Q: My target is a crAss001_48 related protein from Burkholderiales: MTAGLMPHELRVVHEKNELDERLAKLNSFIAGEAFAKLDWEDSKLLVRQSGLMTQLQGVLADRIARFSAKK

My starting binder is this nanobody: QVQLVESGGGLVQAGGSLRLSCAASGRTSNIYKYGWFRQAPGKERESVAAISLAGGGTHYADSVKGRFTISRDNSKNTVYLQMNSLKPEDTAVYYCAAFGLDLYNGGRPKEYWGQGTQVTVSS

A model of the two together, with the target as the first chain:
């Protein structure tokens, strides 16, 4: 699926893959029991972080889709 | 929109017990935590207890550990604070709070607060 991509396009694919992994780990922590013990303000920041990472994930997916469409 | 309504406050003698209720209504599916906070006159508002919806875990301030219990009735969309062995220093307005993710507002957490219920513990 990465065949024919320019070097900068491959970097975006790599960024998306790393983001997917980090977001999955963050969401697992938020869903786990340890999240309850986190300070209220830190809990809000982690939830905000998850939301922002989800939005970035969507943007990177859209950018990658456009790489293929231009070929 | 989430609305939180507290009840169960009142006047109680030291050593007594009260159970606070927080009824949640509206779009509660995105809530990550509920918490109880309190504010005594002239003091900053402080966290008392919290409960996480996903894992069901709880957290308590050191000053209330062993005396207070937070719990949740999922079927009634209600969060409780059982307060035992009450002390005059527990006198405060108690607030129910919740937060969730607002995907329509830049992914910022949305925080909801009740109007509070007075707890007065006499010696």

How does it sit?

A: All structures and binding effects here are computed predictions, not laboratory measurements. Numbering runs sequentially along each chain, without an antibody scheme.

The nanobody covers a mostly helical patch. In CDR1, Tyr32 rests on target Ile30 and Val47, while Lys33 hydrogen-bonds to target Ser43 and the backbone of Phe35, Ala36 and Leu38. CDR2 meets target Ala31, Ala36 and Lys37. In CDR3, Phe99, Leu101 and Pro109 lie along the target helix carrying Trp40, Lys44 and Val47, and Glu111 forms a salt bridge with that lysine.

Q: Is Phe99Leu + Pro109Met something I'd regret ordering?

A: No, it improves predicted binding and becomes the baseline for further mutations. Leu99 gives up target Phe35 but keeps Trp40, Ser43, Lys44 and Val47. Met109 retains proline's contacts with target Lys44 and Arg48 and adds Val47. Flexible hydrophobic side chains may fit this helix better, though neither mutation is tested alone.

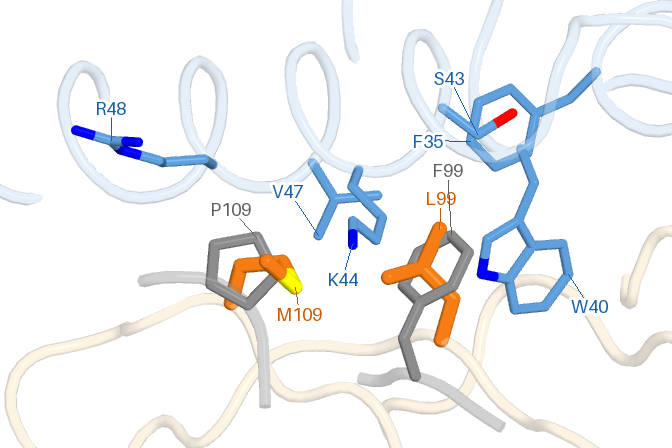
Phe99Leu + Pro109Met, with old side chains gray, new ones orange, and target residues including Trp40, Val47 and Arg48 blue. Here and below, any dashes link polar atoms that lie close in one sampled model; some don't hold up in repeat predictions, and the text doesn't count them.

Q: Is Tyr32Asn + Ile51Gly + Ser52Leu + Leu101Tyr predicted to bind more strongly?

A: No, more weakly. Asn32 and Tyr101 keep their predecessors' partners, and Leu52 adds target Phe35, so the contacts don't explain it. Removing the Ile51 side chain, which hardly reaches the target, might loosen CDR2.

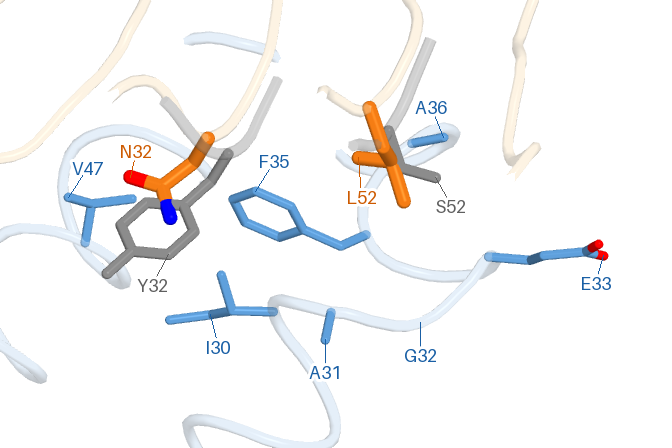
Ser52Leu and Tyr32Asn beside target Ile30, Phe35, Ala36 and Val47.

Q: Suppose Lys33Thr + His59Phe were present. Would this be a poorer binder?

A: Yes, a far poorer one in the prediction. Thr33 still touches target Phe35 and Trp40 but makes none of lysine's hydrogen bonds, probably because it is too short. In CDR2, Phe59 only grazes target Lys37, where histidine sits snugly.

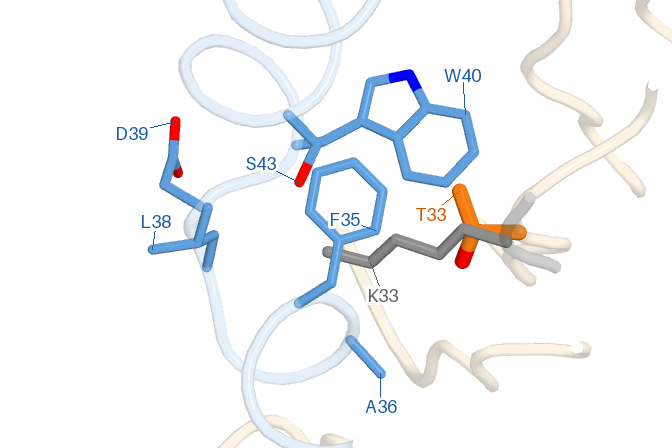
Lys33Thr among target Phe35, Ala36, Leu38, Trp40 and Ser43.

Q: After Ser52Arg + His59Tyr + Leu101Tyr + Met109Arg, does binding go down?

A: Yes, predicted binding drops sharply, with no reliable placement to read contacts from. Arg109 might be repelled by target Lys44 and Arg48, and Arg52 might crowd target Ala36.

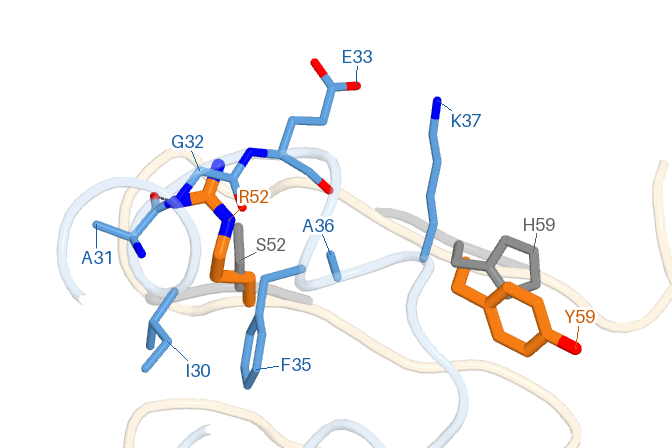
Ser52Arg and His59Tyr with target Glu33, Ala36 and Lys37.

Q: Would ordering Gly35Phe + Leu99Val give me a better binder?

A: No, an equivalent one is expected, so the baseline stays. In CDR1, the new phenylalanine reaches target Asp39, Trp40 and Ser43, while the shorter Val99 lets go of the last two. Glu111 also loses its hydrogen bond to target Trp40. Gains and losses may cancel.

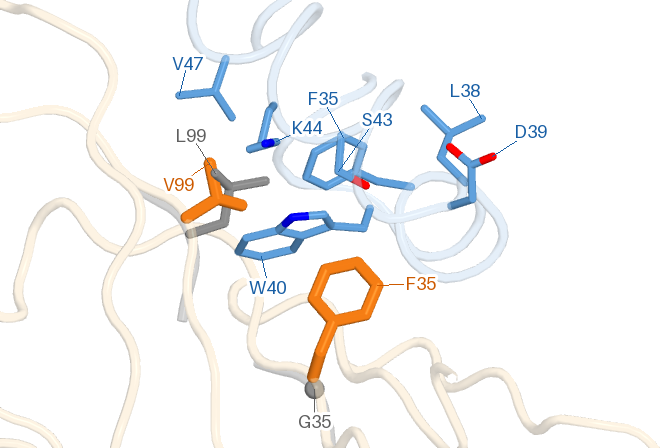
Leu99Val and Gly35Phe near target Asp39, Trp40, Ser43 and Val47.

Q: Would I regret ordering Ala54Gly + Leu99His?

A: Not really; modelled binding is about unchanged, and the baseline stands. His99 hydrogen-bonds to target Ser43 and trades Val47 for Phe35, while Gly54 in CDR2 lacks the methyl that rests on target Ala31. Position 99 seems to tolerate a polar ring.

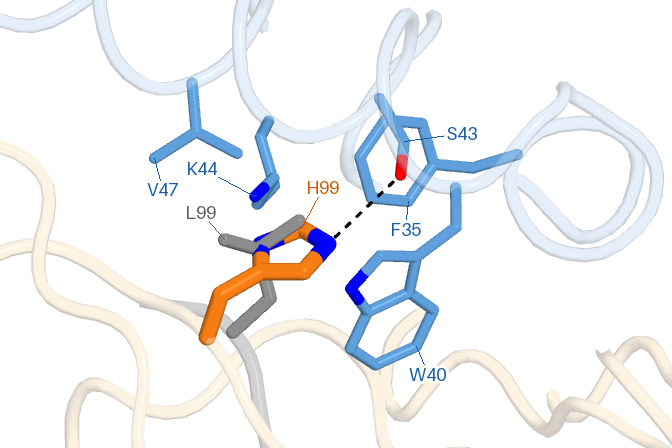
Leu99His with target Phe35, Trp40, Ser43, Lys44 and Val47.

Q: Is Lys33Glu + Gly107Met predicted to bind more strongly?

A: No, it appears to bind far more weakly. Glu33 keeps the hydrogen bond to target Ser43 but loses those to the backbone, plausibly because a carboxylate cannot donate to carbonyl oxygens as lysine does. In CDR3, Met107 gains contact with target Gly51 and Thr54, but any benefit is hidden.

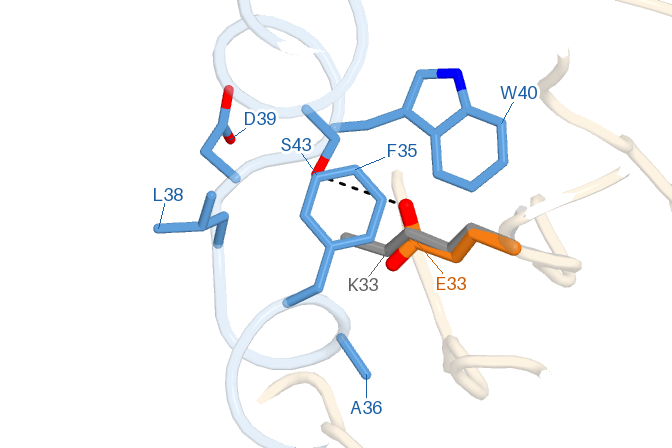
Lys33Glu beside target Phe35, Leu38, Trp40 and Ser43.

Q: Suppose I had Asn30Thr + Gly55Ala + Leu99His + Met109Leu. Would binding be poorer?

A: No, it is predicted to be about as good, leaving the baseline in place. His99 again bonds to target Ser43, and Leu109 covers the same residues as methionine. Binder positions 30 and 55 make little or no contact before or after.

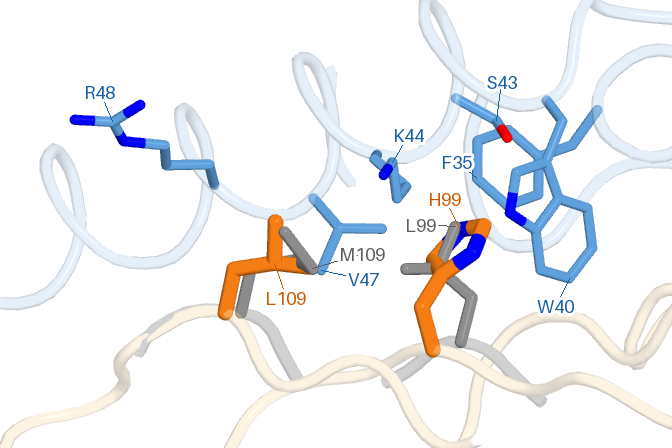
Leu99His and Met109Leu along target Ser43, Lys44, Val47 and Arg48.

Q: Does binding go down after Ser52Tyr + Leu99Tyr + Gly106Asp + Met109Arg?

A: Yes, steeply in the prediction, and the binding arrangement is uncertain. The tyrosines may be too bulky, and arginine again risks charge repulsion. Aspartate could also disturb CDR3 where the Gly106 backbone hydrogen-bonds to target Gln55.

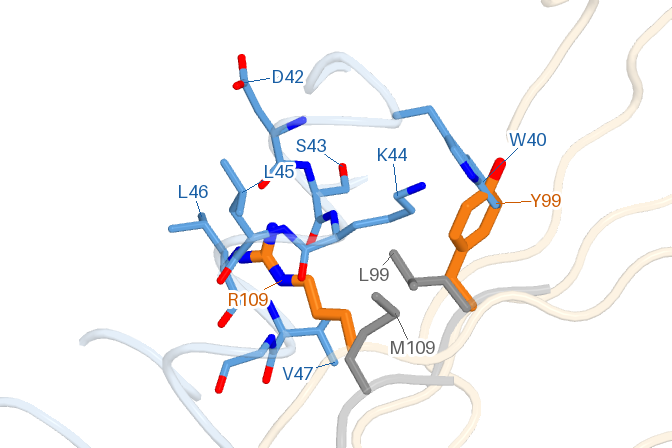
Met109Arg and Leu99Tyr, laid onto the baseline's pose, near target Trp40, Lys44 and Arg48.

Q: Would Ala54Ser + Gly107Leu give me a better binder than I have now?

A: Yes, a better one by prediction, and this is the new baseline. Where Gly107 merely skims target Gly51, leucine lies against Gly51, Thr54 and Gln55. Ser54 leaves target Ala31 and only brushes Glu33. Covering more of the helix is the likelier source of the gain, though this trial doesn't separate the mutations.

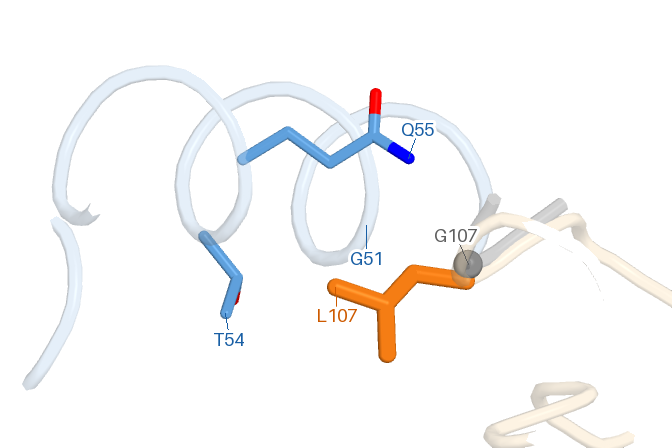
Gly107Leu beside target Gly51, Thr54 and Gln55.

Q: Is Thr28Gly + Tyr32Lys + Ser52Ala + Gly55Ser an order I'd regret?

A: No, computed binding improves, and all four join the baseline. Ser55 hydrogen-bonds to the backbone of target Gly32 and Glu33, where glycine has no lasting contact. Ala52 settles on target Ala36 instead of Glu33, and Lys33 regains its bond to that alanine's backbone. Lys32 keeps target Ile30 and Val47 but not Phe35, and position 28 stays off the interface. The added hydrogen bonds plausibly help, but the credit belongs to the group.

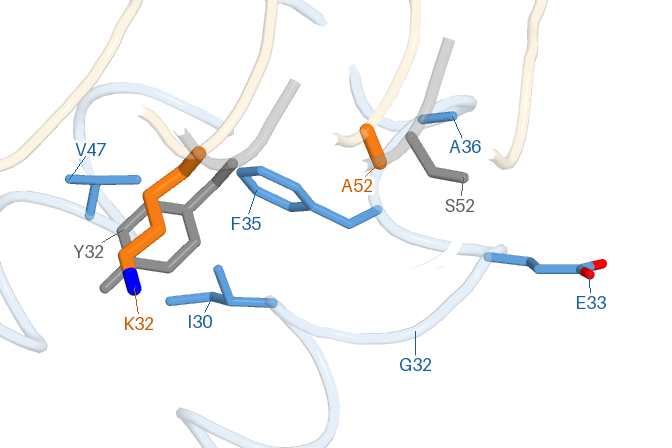
Tyr32Lys and Ser52Ala with target Ile30, Glu33, Ala36 and Val47.

Q: Is Lys33Leu + Gly100Leu + Leu101Arg + Glu111Gly predicted to bind more strongly?

A: No, far more weakly, and no dependable pose emerges. These mutations remove both the Lys33 amine and the Glu111 carboxylate, so the loss of two polar anchors is a reasonable guess.

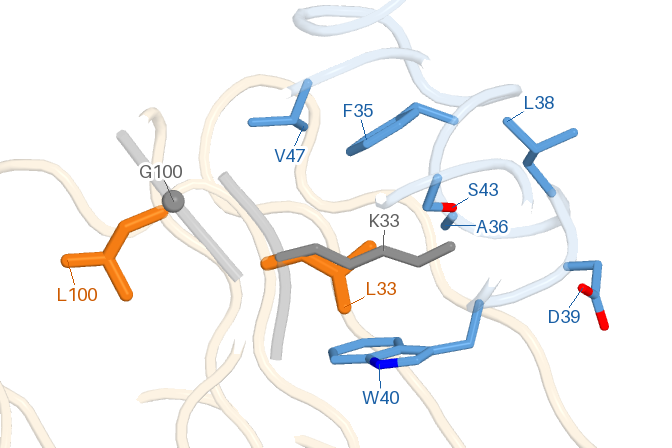
Lys33Leu and Gly100Leu, laid onto the baseline's pose, near target Phe35, Trp40 and Val47.

Q: Suppose Gly57Asn + Leu99Pro were present. Would the binder be poorer?

A: Yes, it is predicted to be much poorer, and its contacts can't be trusted. Proline may distort CDR3 and forfeit leucine's fit between target Trp40 and Val47. Replacing Gly57, at the interface's edge in CDR2, could also contribute.

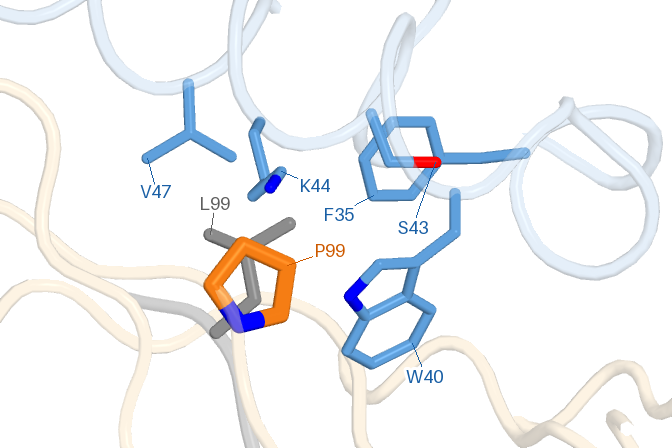
Leu99Pro with target Trp40, Ser43, Lys44 and Val47.

Q: After Ser55Asn + Gly57Val + Thr58Met + Leu101Trp, does binding fall?

A: Yes, modelled binding falls a long way, which the contacts don't readily explain. Asn55 bonds to the backbone of target Ala31 and Gly32 instead of Gly32 and Glu33. Val57 presses on target Glu33 and Ala36, while Met58 stays marginal. Trp101 trades target Gly51 for Ser50 and bonds to the backbone of Val47, which binder Lys32 no longer touches. Larger residues may strain CDR2.

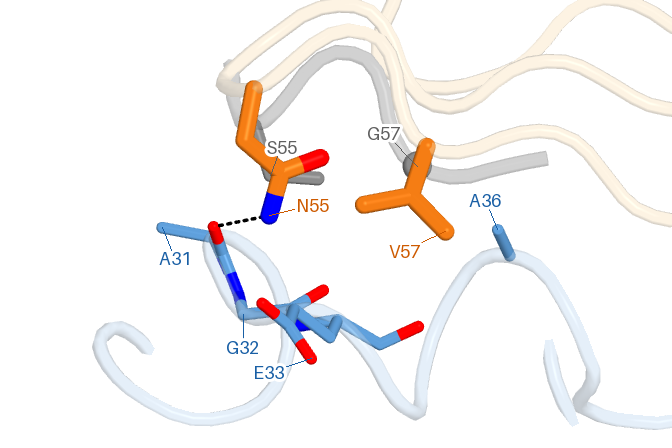
Ser55Asn and Gly57Val near target Ala31, Gly32, Glu33 and Ala36.

Q: Would ordering Tyr34His + Gly35Thr + Ala98Val + Leu101Phe get me a better binder?

A: No, a worse one is expected. Phe101 adds target Ser50, and Thr35 meets target Trp40 while Lys33 loses touch with it. Binder positions 34 and 98 scarcely reach the target, so the cost might lie in the nanobody's own packing.

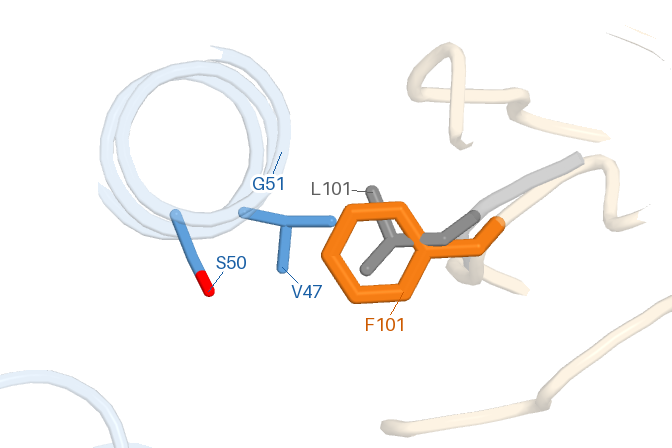
Leu101Phe beside target Val47, Ser50 and Gly51.

Q: Would I regret Lys32Tyr + Lys33Leu + His59Tyr + Gly100Met?

A: Probably; predicted binding gets worse. Tyr32, Tyr59 and Met100 mirror the old contacts. Leu33 still nestles against target Phe35, Ala36 and Trp40 but loses the hydrogen bonds, suggesting that packing alone is insufficient there. Leu99 also slips off target Val47.

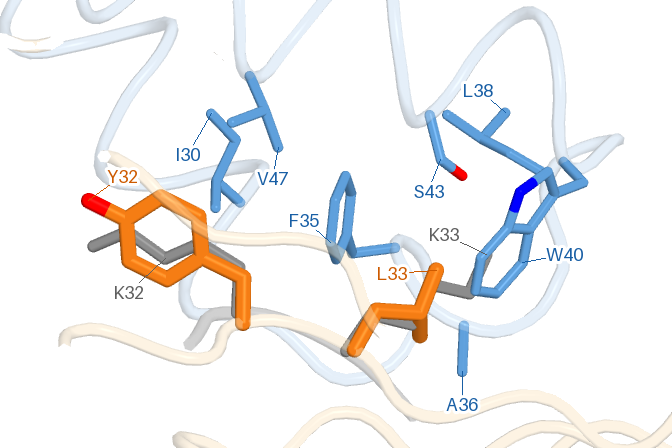
Lys33Leu and Lys32Tyr among target Ile30, Phe35, Trp40 and Val47.

Q: Is Ala52Pro + Leu107Ser predicted to bind more strongly?

A: No, much more weakly. Ser107 barely reaches target Thr54, on which leucine rests. Pro52 keeps target Ala36, but nearby Ser55 loses its packing and its hydrogen bond to target Gly32, perhaps because proline reshapes CDR2. Either mutation could be responsible.

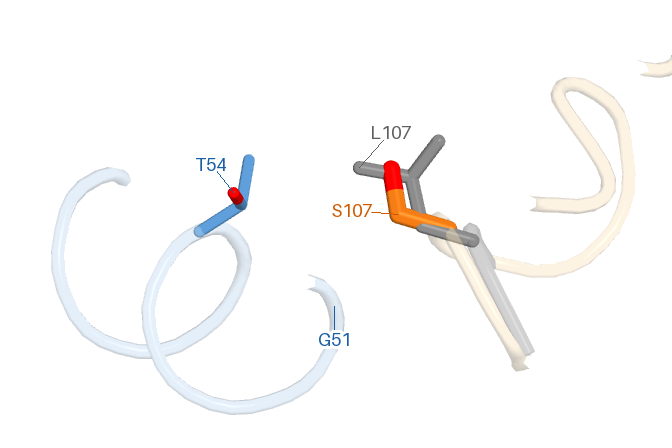
Leu107Ser beside target Gly51 and Thr54.

Q: Which design comes out best?

A: The one carrying Thr28Gly + Tyr32Lys + Ser52Ala + Ala54Ser + Gly55Ser + Phe99Leu + Gly107Leu + Pro109Met. It is predicted to bind far better than the start, with a confidently modelled interface.

Its sequence is: QVQLVESGGGLVQAGGSLRLSCAASGRGSNIKKYGWFRQAPGKERESVAAIALSSGGTHYADSVKGRFTISRDNSKNTVYLQMNSLKPEDTAVYYCAALGLDLYNGLRMKEYWGQGTQVTVSS

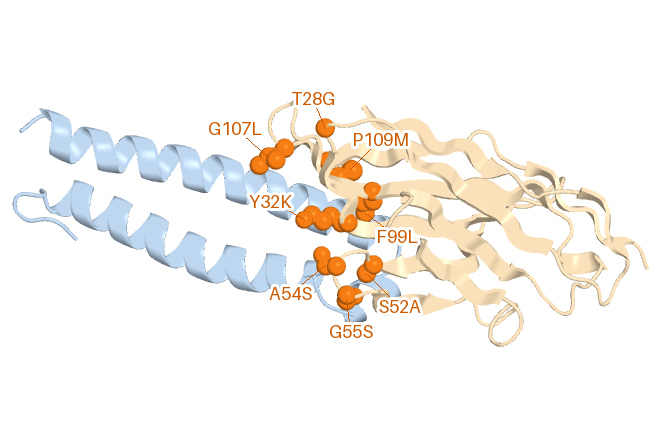
The whole final complex, with the target pale blue, the binder pale orange, and side chains that differ from the start as orange spheres.

Q: So what does this target want from a binder?

A: The predictions favor hydrogen-bond donors that reach its exposed backbone: Lys33 for target Phe35, Ala36 and Leu38, and a small Ser55 for target Gly32 and Glu33. The best design also keeps the acidic Glu111 against target Trp40 and Lys44, and the Gly106 backbone against target Gln55.

Along the helix, they favor medium-sized hydrophobic side chains: Leu99, Leu101 and Met109 around target Val47, and Leu107 on target Thr54. His99, Val99 and Leu109 appear tolerated in the combinations tried.

They disfavor variants that replace Lys33 or Leu101, or that carry bulk at 52, proline at 52 or 99, serine at 107, or arginine at 109 beside the target's positive charges. Every trial combines mutations, so each of these single-position preferences remains an inference.